# Designing a minibinder against a C-type cytochrome

The target is a C-type cytochrome from Pseudomonadota.

Target sequence: MTRQWWRLAGVVGLAAMAALLAGCDGGSGRPDPQALMEGEAIYKAECASCHGARGEGQADWRIRRPDGRLPAPPHDASGHTWHHPMAQLAAIVKFGMVPPHAPQGYASDMPAYGAKLSDRQIERVLAYIESRWPAEIHAQRAERLQKK

Starting binder: MMENVDKLMEEILSDKKLLEEFEEVLLEEDPQKFKEWMKKELDKRGLEVDEKTLANNSFEYYPMYIDEVIRKRKR

Computed backbone of the complex, before any changes:
């Protein structure tokens, strides 16, 4: 049923391709429980100190600090993480706030995690964040991403 | 000292008619048009801004408010 992921990739040992079509894609949006447990552990270890244990962000996250930087925003429904495709979110986690996903020379306290987290680990923490969004956010996100 | 884009935002949030214009431009869901509207409103007020500051602050303010505005339209 998932709308934005690989079609059918990973559902087929070649022997059963036609029998495995249960919906739109074998790479459906249903979260793998092991991936979610791993993603949660990474979130708690690496993200929660800035983005909050519940993804609520820092207090007054819309208000510029005296050094000119913004506090860490929410990852929950109250923020804007869900606006972006997973590829963009993964690039931000891996490389930090750099073009094309931020203006040239943008000052941010968000670290680049590429040296500390593998691509798979980044995918798993993002899957955890996504799993916490309510159904209405998933619907709104699907509409937003279709328009572009 | 407060940046000129921050001064504009304070005025937007305190002026009902200007807030409505801000909300209308956000509903276009076009970050480039939002940045251009911000520049136009700064120019009207004689509030000078360089391109880097305008780009950074527009990048910051757009996602902060767009969802609230969209939700205001829902029943």

All structures and binding effects here are computed predictions, not experimental measurements.

## Around the target's Arg64 and Lys147

Binder Asn57, in helix 4, hydrogen-bonds to target Arg64. What does swapping Asn57 to Met do?

Result: The variant outperforms the starting binder in silico and becomes the template, the design on which further swaps are made. Met57 finds no steady partner, but the binder shifts, bringing its Met2 against target Arg64 and its Ala55 against target Pro103. This repositioning may explain the gain.

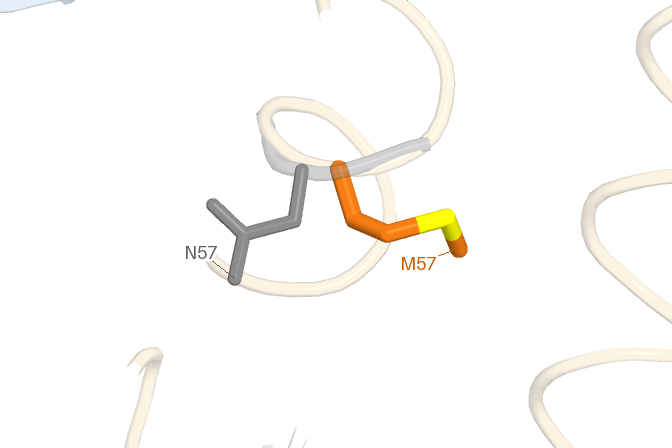
Asn57 to Met, with no target residue near enough to draw; close-ups show old side chains in gray, new ones in orange and target residues in blue. In every panel, a dashed line is a polar contact in that particular model; only those that persist from model to model count as bonds in the text.

What about Glu10 to Trp with Glu29 to Gln? Binder Glu10, in helix 1, has no lasting target contact, while Glu29, in a loop, forms a salt bridge with target Lys147.

Result: The pair is predicted to be deleterious, so the template stays. No reliable binding arrangement emerges. Losing the salt bridge may contribute, as may the bulky tryptophan.

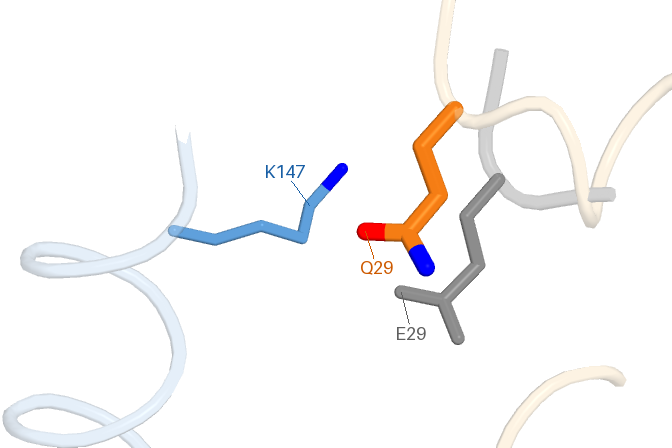
Glu29 to Gln, beside target Lys147.

Binder Glu60, in helix 4, forms a salt bridge with target Arg64, rests against Leu70 and Tyr106, and hydrogen-bonds to that tyrosine. How does Glu60 to His fare alongside Leu19 to Met, at a helix 2 position without steady target contact?

Result: The modelled interaction gets much weaker, and both swaps are dropped. The binder cannot be placed with confidence, plausibly because histidine lacks the charge that pairs with target Arg64.

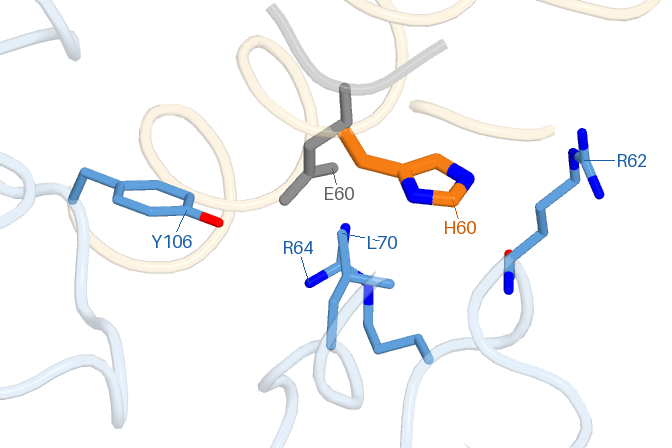
Glu60 to His, with target Arg62, Arg64, Leu70 and Tyr106.

What if the same glutamate changes alone, Glu60 to Lys?

Result: This variant greatly underperforms the template in silico and is discarded. Its placement is uncertain, but a positive lysine would probably repel target Arg64.

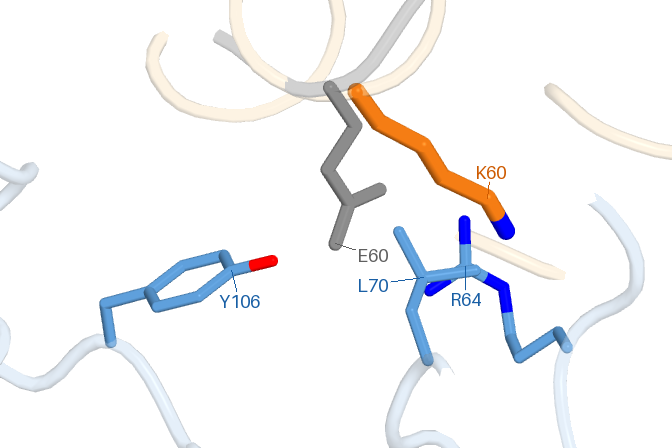
Glu60 to Lys, with target Arg64, Leu70 and Tyr106.

And Glu60 to Asp, which offers those target partners the same charge on a shorter side chain?

Result: The swap is predicted to diminish binding sharply, and Glu60 stays. No dependable pose is found. Charge alone seems insufficient, perhaps because aspartate cannot reach both target Arg64 and Tyr106.

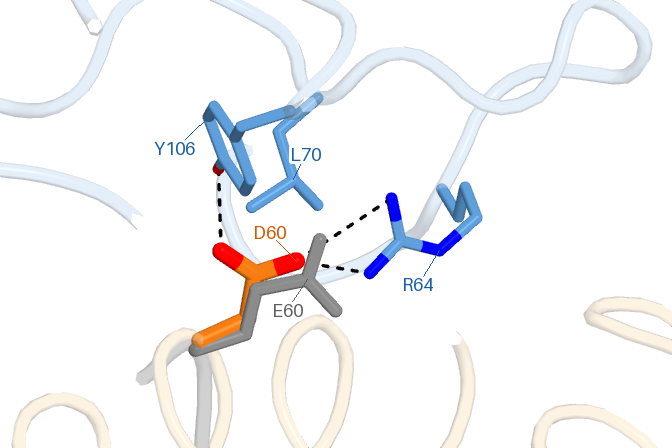
Glu60 to Asp, with target Arg64, Leu70 and Tyr106.

## The target's Tyr106 loop and His80 patch

In helix 4, binder Phe59 nestles among target Met97, Ala102, Pro103 and Tyr106, and binder Glu68 pairs its charge with target Arg62. What follows from Phe59 to Met plus Glu68 to Met?

Result: The modelled interaction weakens, leaving the template unchanged. The complex is poorly defined. An aromatic ring and a salt bridge disappear together, and either loss could matter.

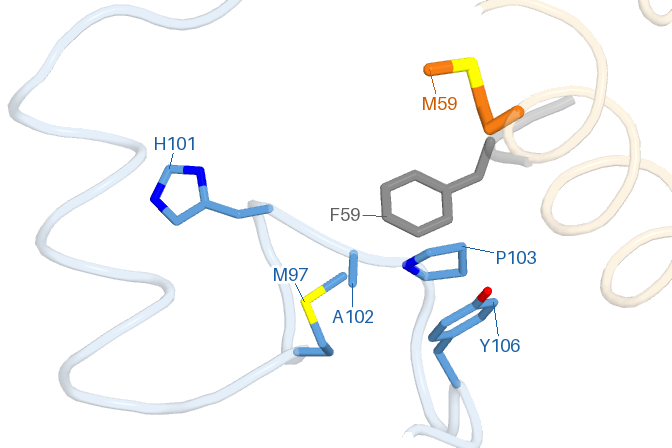
Phe59 to Met, facing target Met97, His101, Ala102, Pro103 and Tyr106.

Binder Pro63, also in helix 4, touches target His80. What happens with Pro63 to Ile, plus Glu10 to Lys outside the contact surface?

Result: The variant underperforms in silico and is set aside. It has no convincing pose; branched isoleucine may fit poorly beside target His80, though its effect is not isolated.

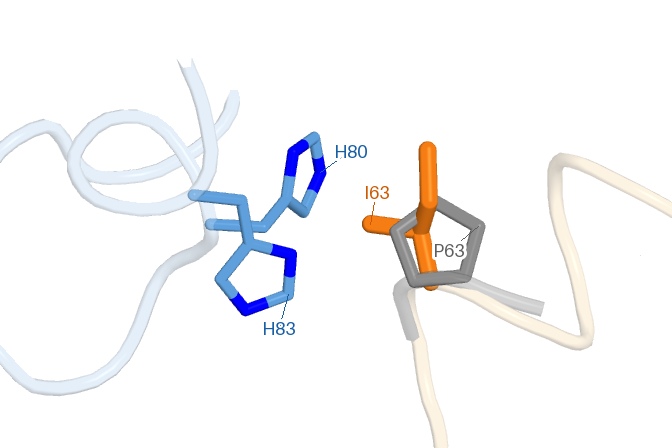
Pro63 to Ile, near target His80 and His83.

How do Met2 to Ala, Glu10 to Lys, Lys52 to Gln and Asn56 to Gln fare together? Binder Met2, in helix 1, touches target Arg64, while binder Glu10 has no steady partner. In helix 4, Lys52 grazes target Gln104 and Gly105, and Asn56 leans on target Tyr106.

Result: The set is predicted to diminish binding and is not kept. The binder's position is unresolved. Alanine may be too short to preserve the packing against target Arg64.

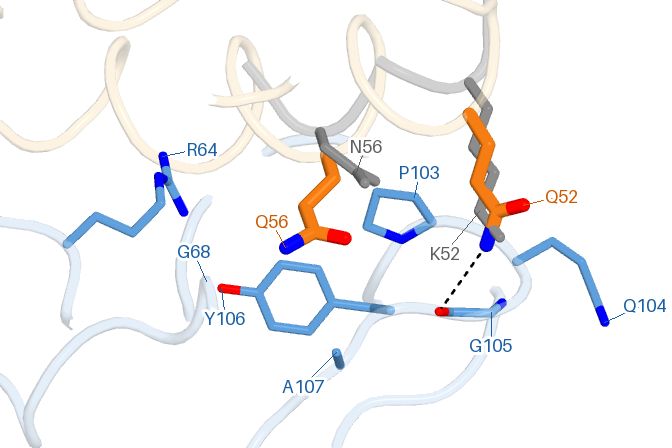
Asn56 to Gln and Lys52 to Gln, with target residues including Gln104, Gly105 and Tyr106.

What about Met9 to Leu, Glu10 to Asn, Glu60 to Met and Pro63 to Glu? The first two positions, in helix 1, make no steady target contact. Binder Glu60 engages target Arg64, Leu70 and Tyr106, and binder Pro63 meets target His80.

Result: The template stays, as this combination is predicted to be deleterious. Without a trustworthy pose, the contacts cannot show which swap is responsible.

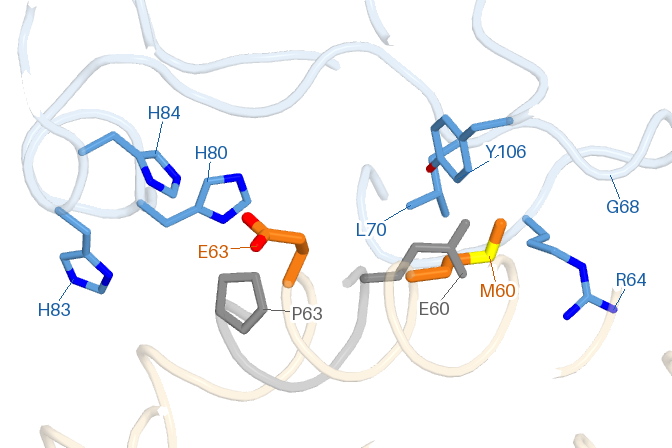
Glu60 to Met and Pro63 to Glu, with target residues including Arg64, His80, His83, His84 and Tyr106.

What does Asn56 to Gln do when paired with Arg73 to Lys? Binder Asn56 lies against target Tyr106, while binder Arg73, late in helix 4, has no regular partner.

Result: The pair is predicted to boost binding and enters the template. Gln56 still touches target Tyr106. Binder Asp6 gains packing against target Arg64, while binder Ala55 leaves target Pro103. The longer amide may settle the interface differently, but neither swap can be credited alone.

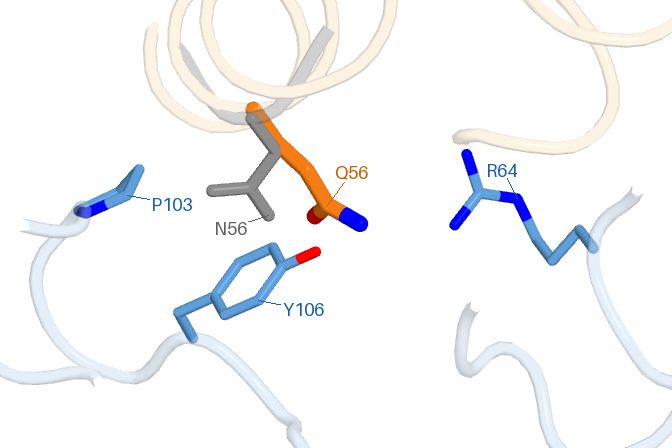
Asn56 to Gln, with target Arg64, Pro103 and Tyr106.

Along helix 4, what comes of Gln56 to Val, Pro63 to Thr, Asp67 to Leu and Glu68 to Val? The old residues respectively touch target Tyr106, touch His80, contact Trp82 and His83 with a hydrogen bond to the latter, and form a salt bridge with Arg62.

Result: The modelled interaction becomes far weaker, and all four are dropped. No clear pose remains. Nonpolar side chains probably suit the target's histidine and arginine less well than the acids did.

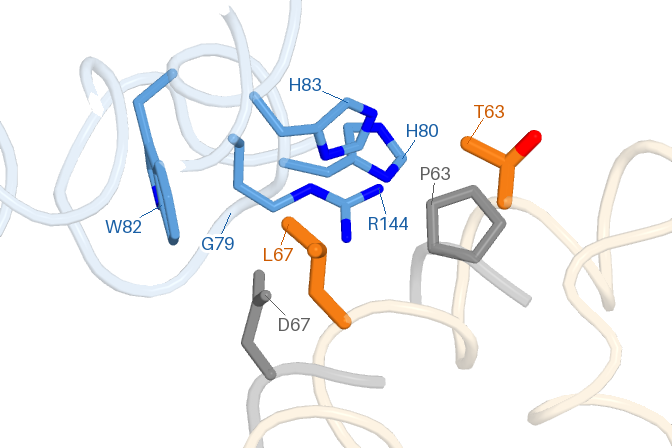
Asp67 to Leu and Pro63 to Thr, with target Gly79, His80, Trp82, His83 and Arg144.

Binder Phe59 contacts target Met97, Ala102, Pro103 and Tyr106, while binder Arg71, in helix 4, only brushes target Ala77. How does Phe59 to Trp fare with Arg71 to Pro?

Result: The variant underperforms badly in silico and is rejected. Its docking is uncertain. Proline lacks a backbone amide hydrogen and may disrupt this stretch of helix.

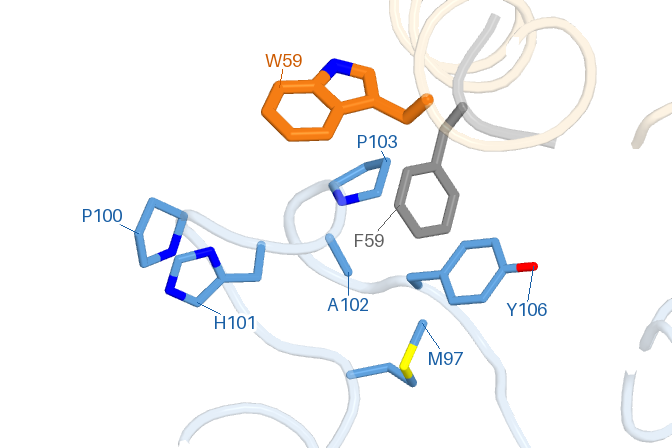
Phe59 to Trp, with target Met97, Pro100, His101, Ala102, Pro103 and Tyr106.

What if Phe59 to Trp, facing that same loop, comes with Gln32 to Asp, at a helix 3 position lacking steady target contact?

Result: This pair is predicted to be beneficial and joins the template. Trp59 keeps the phenylalanine's partners, binder Gln56 gains contact with target Pro103, and Asp32 stays unengaged. The larger ring may cover the loop better, and the previous loss now points toward proline at binder position 71.

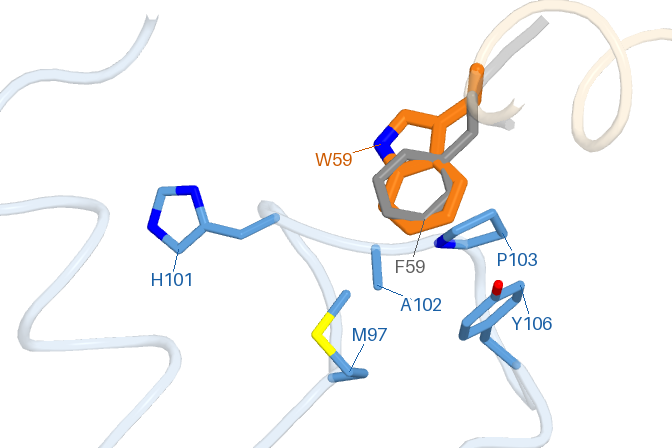
Phe59 to Trp, with target Met97, His101, Ala102, Pro103 and Tyr106.

## Across binder helices 1 and 4

What is the effect of Trp59 to His, Glu60 to Gln, Tyr65 to Trp and Glu68 to Asp, all in helix 4? Trp59 covers the target's Tyr106 loop, and Glu60 engages target Arg64, Leu70 and Tyr106. Binder Tyr65 and Glu68 meet target Arg62, by packing and a salt bridge respectively.

Result: The set is predicted to be strongly deleterious, so the template holds. No pose is well supported, possibly because several neighbouring contacts are disturbed at once.

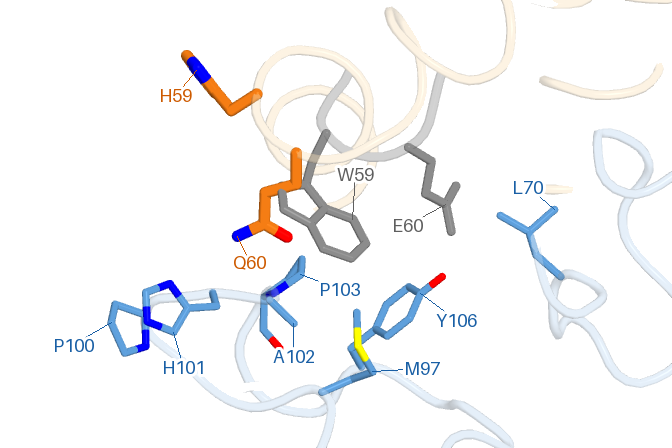
Trp59 to His and Glu60 to Gln, with target residues including Leu70, Met97, Pro103 and Tyr106.

Binder Met2 rests on target Arg64, and binder Pro31, in helix 3, has no steady target contact. What about Met2 to Tyr with Pro31 to Met?

Result: The modelled interaction weakens greatly, and neither swap is kept. Tyr2 touches target Arg64 and Gly68, but binder Asp6 loses its packing and salt bridge with Arg64. Tyrosine may displace that aspartate in this pose, or removing proline may unsettle helix 3.

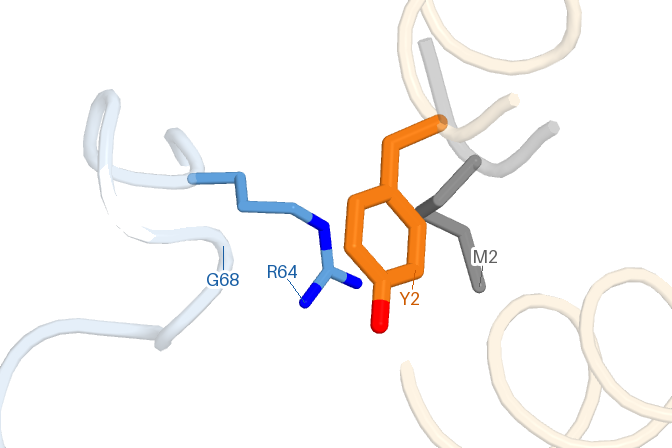
Met2 to Tyr, beside target Arg64 and Gly68.

How does Met2 to Tyr fare with Lys17 to Glu, Glu60 to Met and Pro63 to Asp? Binder Met2 touches target Arg64; Lys17, in helix 2, has no steady partner; Glu60 engages target Arg64, Leu70 and Tyr106; and Pro63 meets target His80.

Result: The modelled interaction gets stronger, and all four swaps are carried forward. The binder shifts. Its Tyr2 now lies against target Pro103 and Tyr106 and hydrogen-bonds to the backbone of Gly105 and Ala107. Met60 contacts target Ala102 and Tyr106, Asp63 hydrogen-bonds to target His80, His83 and His84, and binder Glu17 stays unengaged.

Elsewhere in the binder, Thr53 reaches target Pro103, Gln56 trades target Tyr106 for hydrogen bonds to the backbone of Pro100 and Ala102, and Trp59 leaves target Met97 and Ala102. Since Tyr2 and Met60 each appeared in rejected variants, their value probably depends on this new pose, perhaps anchored by Asp63.

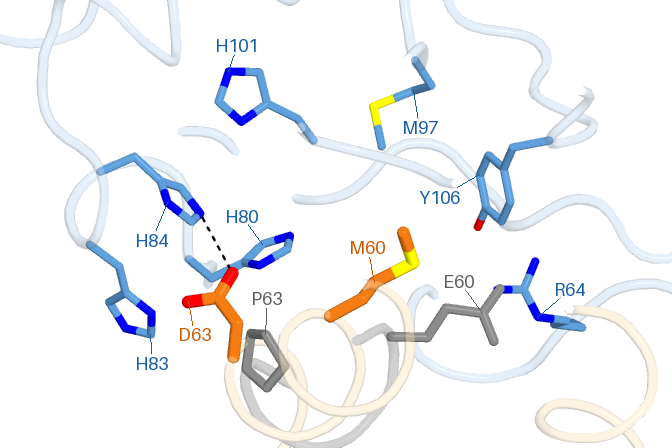
Glu60 to Met and Pro63 to Asp, with target residues including His80, His83, His84 and Tyr106.

## The whole interface

This last variant is the best overall, far outperforming the starting binder in silico.

Final binder: MYENVDKLMEEILSDKELLEEFEEVLLEEDPDKFKEWMKKELDKRGLEVDEKTLAQMSWMYYDMYIDEVIRKKKR

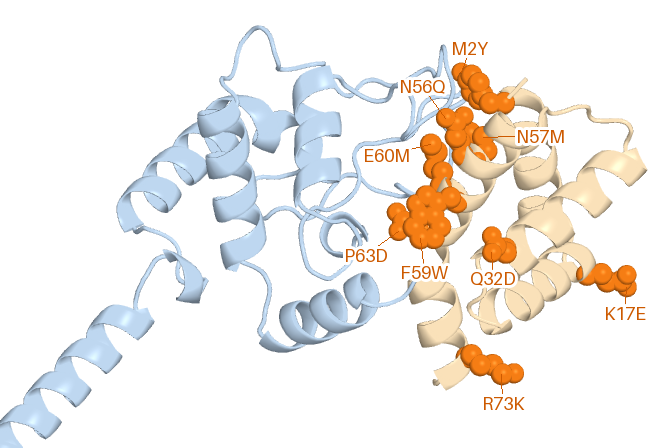
The final complex, with the target pale blue, the binder pale orange and side chains that differ from the start as orange spheres.

At the target's histidine patch, the predictions favor short acidic side chains: binder Asp63 among the histidines, and Asp67 linking target His83 and Arg144. At the target's Pro100 to Ala107 loop, they favor aromatic and nonpolar packing from binder Tyr2, Met57 and Met60, with Tyr2 and Gln56 also hydrogen-bonding to the loop's backbone. Target Arg64 takes an acid and a hydrogen-bonding partner, binder Asp6 and Tyr61, while target Arg62 takes packing from binder Met64, Tyr65 and Glu68.

The predictions disfavor proline at binder position 71, combinations that strip the acids from positions 67 and 68, and changes that cost Asp6 its salt bridge. Position 60 depends on context: glutamate is favored in the earlier pose, and methionine only alongside swaps that reseat the binder.